# Substitutions in a minibinder against a DUF982 protein

The starting design was a 93-residue helical minibinder that rested its second and third helices against a DUF982 domain-containing protein from the Rhizobium/Agrobacterium group.

Target sequence: MHPNEICNPTEIQWQPVIVKLRGGGERTICGPLQGFEILSLHMVSPNSNICANAARCCRLALERKIPPEQARQAFIAATMDQELRAN

Starting binder: FEKQFREAKKLYKAKKYIKSLGALMDLRMGLADAKDAMMEEAKGSKKAERRIRKEYKKNMDRAKKFFRKVSKLLRAQAAARAASGEPPEALNN

Here is the predicted structure of the unmutated complex.
Amino acid sequence: MHPNEICNPTEIQWQPVIVKLRGGGERTICGPLQGFEILSLHMVSPNSNICANAARCCRLALERKIPPEQARQAFIAATMDQELRAN
Amino acid sequence: FEKQFREAKKLYKAKKYIKSLGALMDLRMGLADAKDAMMEEAKGSKKAERRIRKEYKKNMDRAKKFFRKVSKLLRAQAAARAASGEPPEALNN
Repeated sequence: MHPNEICNPTEIQWQPVIVKLRGGGERTICGPLQGFEILSLHMVSPNSNICANAARCCRLALERKIPPEQARQAFIAATMDQELRAN
Repeated sequence: FEKQFREAKKLYKAKKYIKSLGALMDLRMGLADAKDAMMEEAKGSKKAERRIRKEYKKNMDRAKKFFRKVSKLLRAQAAARAASGEPPEALNN
């Protein structure tokens, strides 16, 4: 998949996180935009507290209001919390 | 749903793509909350549950489609700014 195959140097980046999609293989997530996309498009329960917090942190990192590392930690917690859908 | 979706479109038209994506995520979380509440109320009625899930999927698919559109534009904007030597600060807050 184009967005996750190569870390885009023009985007805000964090140390890559590998997530597995049910039936869709693996995705390498290189930054808060890609993380925000995962949280918005592939989460089973987007309204869980962990998912909501991760989405908020990713949005804040995109706005330069918090360090990307903080958003990365929240993203990892959310992806460990629930199984991800391919679509 | 329509009011919130219209708000996300206004942000998109103003080129505030990060804010538009945020509004879409808030919308999607609200859709999930409403679905959960309606499913709990309709517990035991398969007809009501099916209707609620169908409406939820319809609204979620519409929001996801727009989300992908705005996300692609945000990436293009960031790439254009990097090519011009601009710092990658708040792209379109």

On binder helix 2, L21 and M25 covered a hydrophobic patch around target F36, while D33 and D36 hydrogen-bonded to target N47. Helix 3 lay over target L33 and L41 and met the target's acidic E11 and E37. All structures and binding changes here came from computational evaluation of predicted interfaces, and none was measured.

Substitutions always refer to the binder. Each mutant was built from, and compared with, the best design up to that point, called the reference.

## M25→F

M25 sat against target F36, L39, S40 and A55. Replacing it with phenylalanine left predicted affinity about the same, and the starting design remained the reference. The ring kept those contacts and also reached target C51 and A52, so the patch apparently had room for it without rewarding the extra coverage.

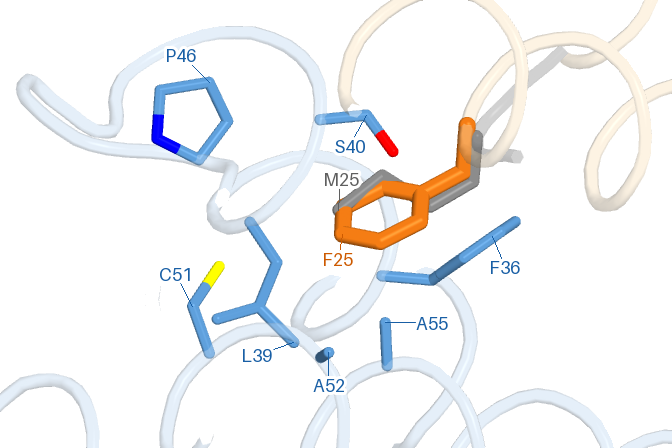
M25→F near target F36, C51 and A55, with the old side chain gray, the new one orange and target residues blue. Throughout, dashed lines are the polar contacts of just the one model drawn; the text counts only contacts that most of the models share.

## G22→I, D33→N and N93→H

G22 grazed target F36 and R59, D33 hydrogen-bonded to target N47, and N93 had no lasting contact. The mutant was a poorer predicted binder and was dropped. It could not be placed reliably on the target. Crowding by isoleucine where glycine had been was one possible cause, but no substitution was isolated.

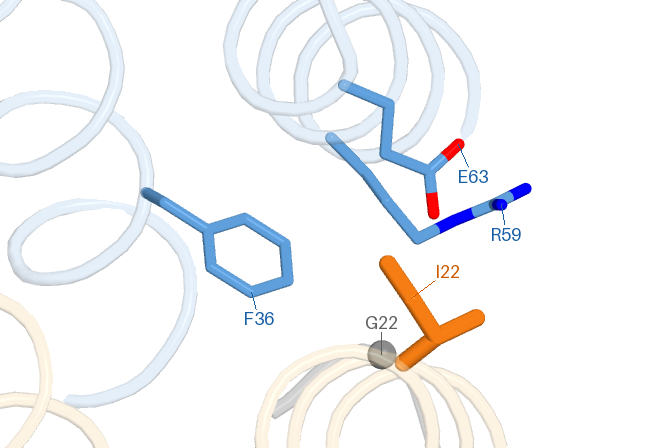
G22→I near target F36, R59 and E63, with the mutant overlaid on the earlier pose.

## A14→E, G30→A and F66→M

These positions, one in each helix, made no consistent contact with the target. The mutant was about level by the score and was not kept. The new side chains also stayed off the target, which probably explained the tolerance.

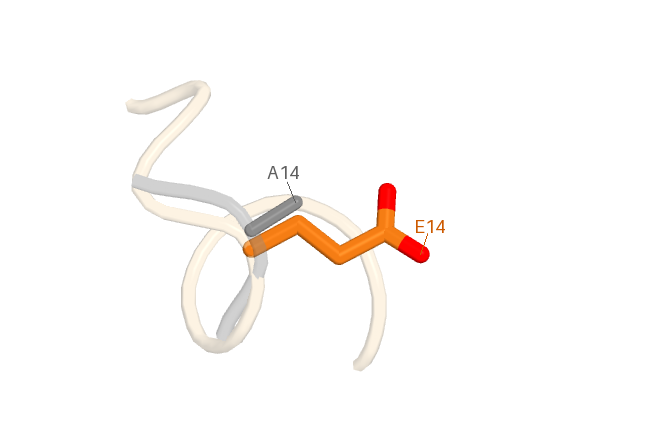
A14→E, with no target residue close enough to draw.

## M25→F, M29→R and F67→L

M25 occupied the hydrophobic patch, M29 touched target N47 and A52, and F67 on helix 3 spanned target F36, E37, S40 and L41. Together, the substitutions were predicted to improve binding, and this mutant became the reference.

F25 again reached target C51 and A52, R29 hydrogen-bonded to target N49 while keeping A52, and the smaller L67 retained target S40 and L41. Binder I18 also picked up target R59. Since F25 alone had been neutral, the gain presumably needed R29, L67 or both, perhaps in cooperation with the ring.

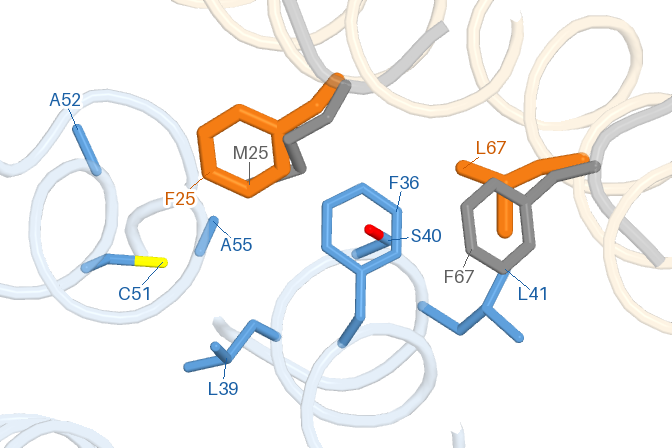
M25→F and F67→L among target F36, S40, L41 and A55.

## F25→H, R29→M and P88→G

F25 filled the hydrophobic patch, R29 contacted target N49 and A52, and P88 in the tail had no stable partner in this reference. Predicted affinity decreased, so the reference stood. H25 touched only target F36 and A55, M29 lacked the hydrogen bond, and binder I18 lost target R59. The smaller, more polar histidine probably suited the patch less well, though losing R29 may also have mattered.

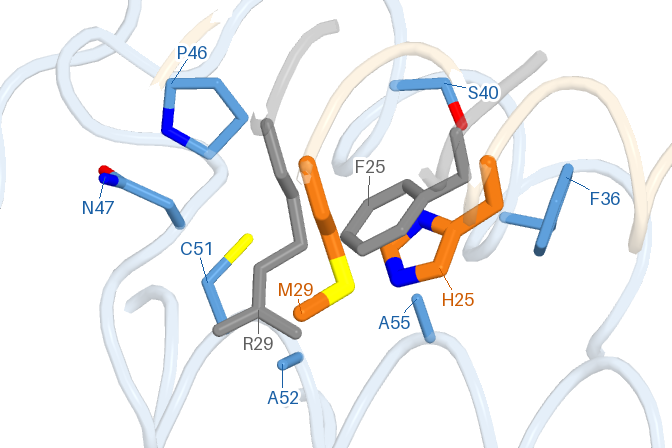
F25→H and R29→M beside target F36, N47, A52 and A55.

## N92→D

N92, near the binder's C terminus, did not regularly meet the target. Aspartate made little difference to predicted binding and was not carried forward. It only brushed target L62, a side chain that offered its charge no partner.

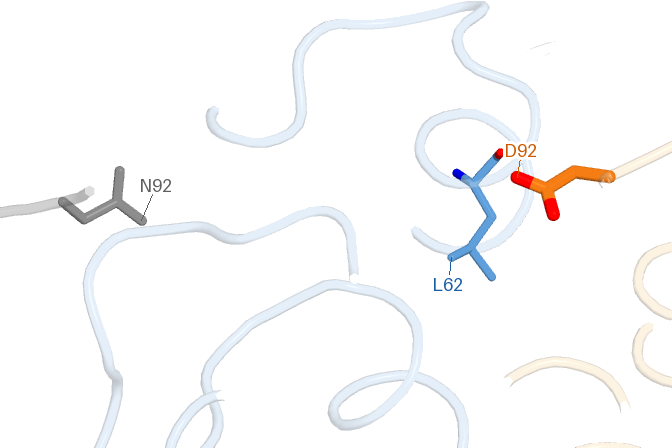
N92→D near target L62, with the old binder overlaid on the new pose.

## L21→H, L67→E and A79→S

L21 leaned on target F36, L67 lay against target S40 and L41, and A79 skimmed target T10. This mutant was far inferior by the score and was discarded. No dependable pose emerged. Making two interface leucines polar or charged plausibly disrupted the hydrophobic contact, although the individual effects could not be separated.

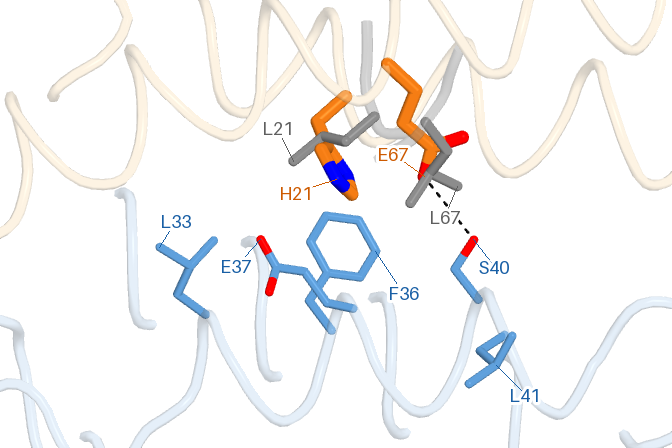
L67→E and L21→H with target F36, E37, S40 and L41.

## R28→I, K35→H and K54→R

R28 on helix 2 touched target S40 and hydrogen-bonded to its backbone, while neither lysine engaged the target. Predicted affinity increased, and all three substitutions entered the reference. I28 gave up the hydrogen bond but kept target S40 and added P46. A compact hydrophobe against proline may have been worth more than a flexible arginine's bond, though the other two substitutions could have contributed.

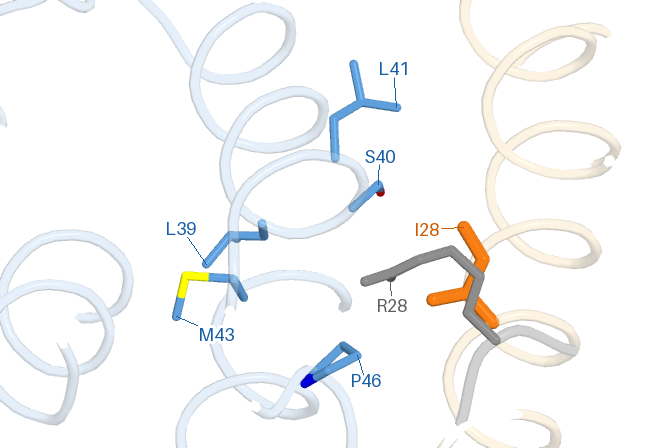
R28→I beside target S40, M43 and P46.

## I18→R, F25→L and D33→E

I18 rested on target L62 and E63, F25 covered the central patch, and D33 bonded to target N47. The combination was predicted to impair binding and was set aside.

The binder shifted. R18 and E33 made only glancing contacts, L25 moved to target F36 and R59, and binder L21 came off F36. New contacts, including a salt bridge from binder D26 to target R59, apparently failed to make up for the disturbed packing along helix 2.

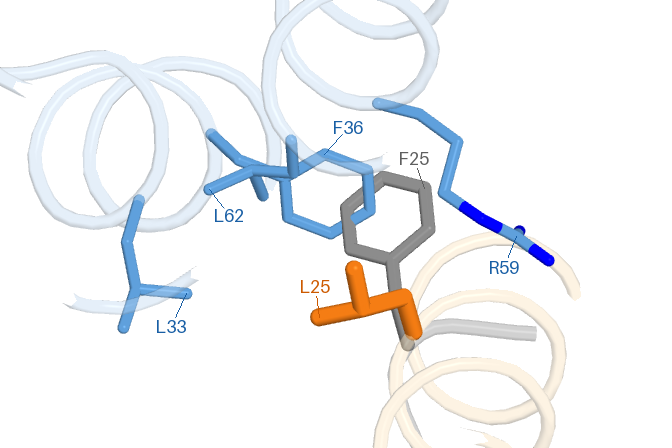
F25→L near target F36 and R59, with the old binder overlaid on the new pose.

## Y12→R

Y12 sat on helix 1 without any persistent target contact. The arginine mutant was a far better predicted binder and became the reference. R12 had no steady partner either, so the contacts did not explain the gain. An effect on the binder's own fold or on long-range electrostatics was conceivable.

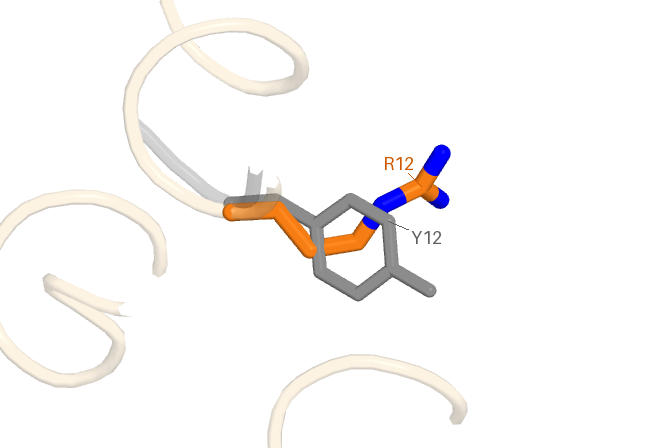
Y12→R, with no target residue within drawing distance.

## G22→D

G22 on helix 2 made only light contact with target F36 and R59. With aspartate there, predicted affinity decreased, and glycine stayed. The loss came despite a new salt bridge to target R59. Together with the earlier isoleucine mutant, this suggested little room for a side chain, and partly burying a carboxylate may have added a cost.

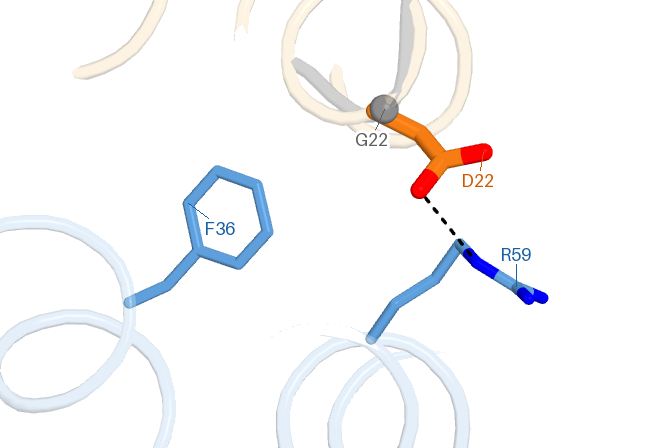
G22→D beside target F36 and R59.

## R75→V

R75 on helix 3 formed salt bridges with target E11 and E37 and lay against L33. Valine was predicted to impair binding and was rejected. It barely reached the target, and binder A82 lost contact with target T10. The site seemed to need arginine's length and positive charge to engage both acids.

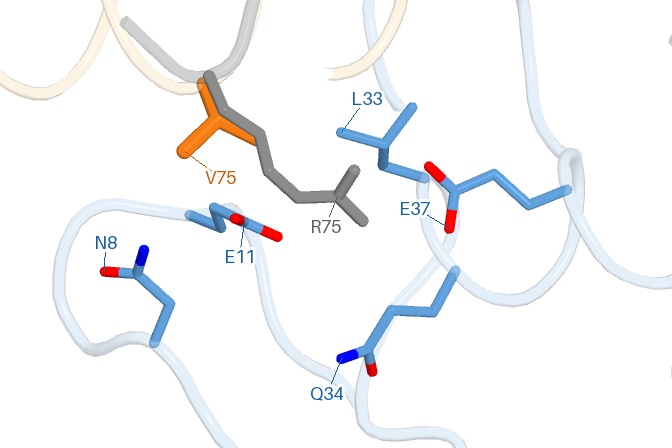
R75→V near target E11, L33 and E37.

## R29→M, A32→F and D33→E

All three original residues contacted target N47, with R29 also touching target A52 and A32 touching target P46. The mutant was inferior by the score, leaving the reference unchanged. F32 kept alanine's partners, but M29 and E33 only grazed this target loop. Binder I28 lost target P46, and binder D36 lost its bond to N47. The added bulk may have held the loop away from helix 2.

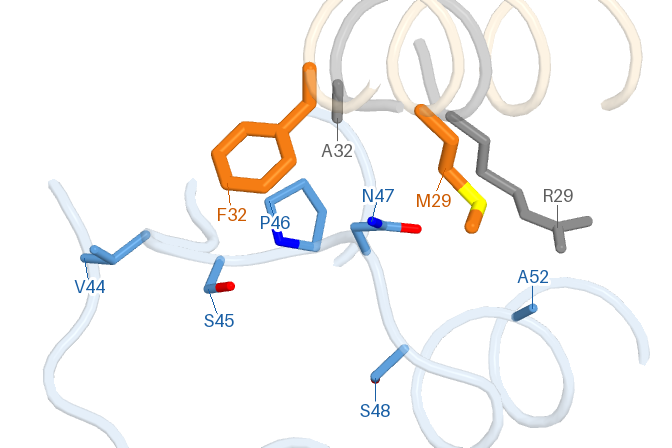
R29→M and A32→F along target P46, N47 and S48.

## A32→S, S71→T and R75→E

A32 touched target P46 and N47, S71 hydrogen-bonded to target E37, and R75 paired with target E11 and E37. Predicted affinity decreased sharply, and none of the substitutions was kept. S32 added a hydrogen bond to target N47, but T71 and E75 touched only target L33. Losing the polar network and placing a negative charge near two acids was the likeliest explanation.

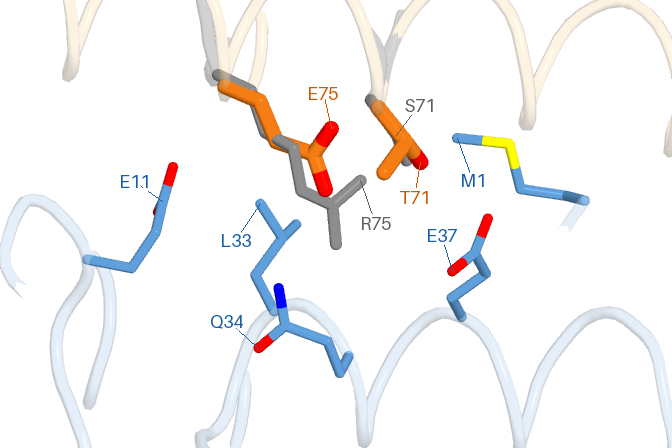
R75→E and S71→T near target E11, L33 and E37.

## S71→K

The small S71 sat against target E37 and hydrogen-bonded to it. Lysine produced a far poorer predicted binder, so serine was retained. K71 touched target L33 and formed its own salt bridge with E37, but binder R75 lost its bridge to that residue. Binder K64 also lost its bond to the target L41 backbone, and binder L67 left target S40. The long side chain probably competed with R75 and unsettled helix 3.

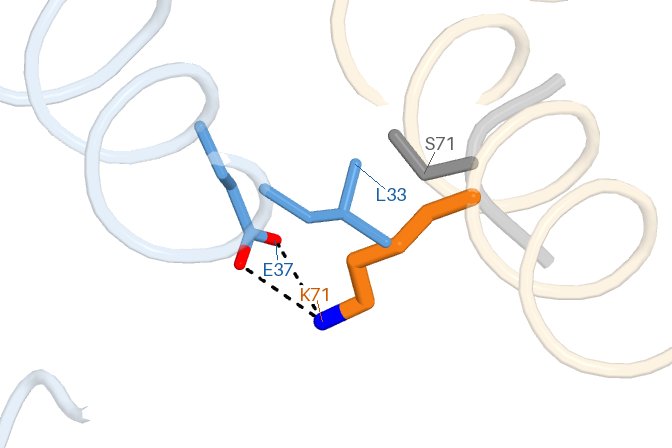
S71→K beside target L33 and E37.

## D33→T

D33 on helix 2 hydrogen-bonded to target N47. Predicted binding was essentially unchanged with threonine, and the reference kept aspartate. T33 bonded to the same residue, suggesting that a short polar side chain sufficed without a charge.

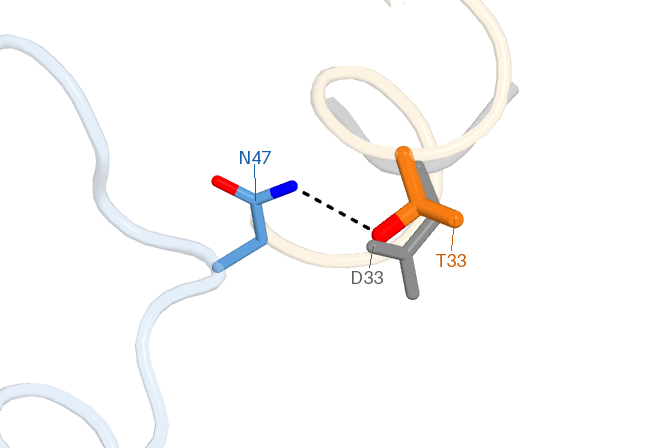
D33→T next to target N47.

## The final design and what this target wanted

The best design was the Y12→R mutant, which also carried M25→F, R28→I, M29→R, K35→H, K54→R and F67→L. It was a far better predicted binder than the start, with a confidently modelled interface.

Final binder: FEKQFREAKKLRKAKKYIKSLGALFDLIRGLADAHDAMMEEAKGSKKAERRIRREYKKNMDRAKKFLRKVSKLLRAQAAARAASGEPPEALNN

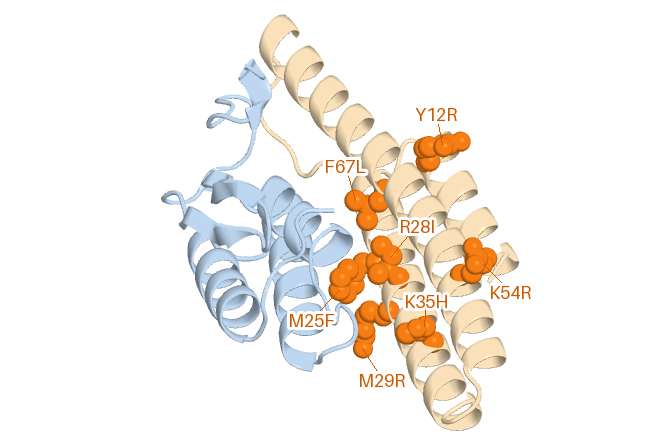
The final complex, with the target pale blue, the binder pale orange and side chains that differ from the start as orange spheres.

The predictions favored a hydrophobic face on the binder: L21 and F25 around target F36, I18 on target L62, I28 on target P46, and L67 on target L41. Methionine did about as well as phenylalanine at position 25 in the starting design. Toward target N47, they favored R29, a small A32 and short hydrogen-bonding residues at 33 and 36. Much of this evidence came from combined substitutions.

Single substitutions gave firmer support for glycine at 22, for a small S71 and a long, positive R75 facing the target's acids, and for the unexplained R12. The predictions argued against polar residues on the hydrophobic face, a negative charge at 75, and larger side chains at 22 or 71, even when these offered a new salt bridge.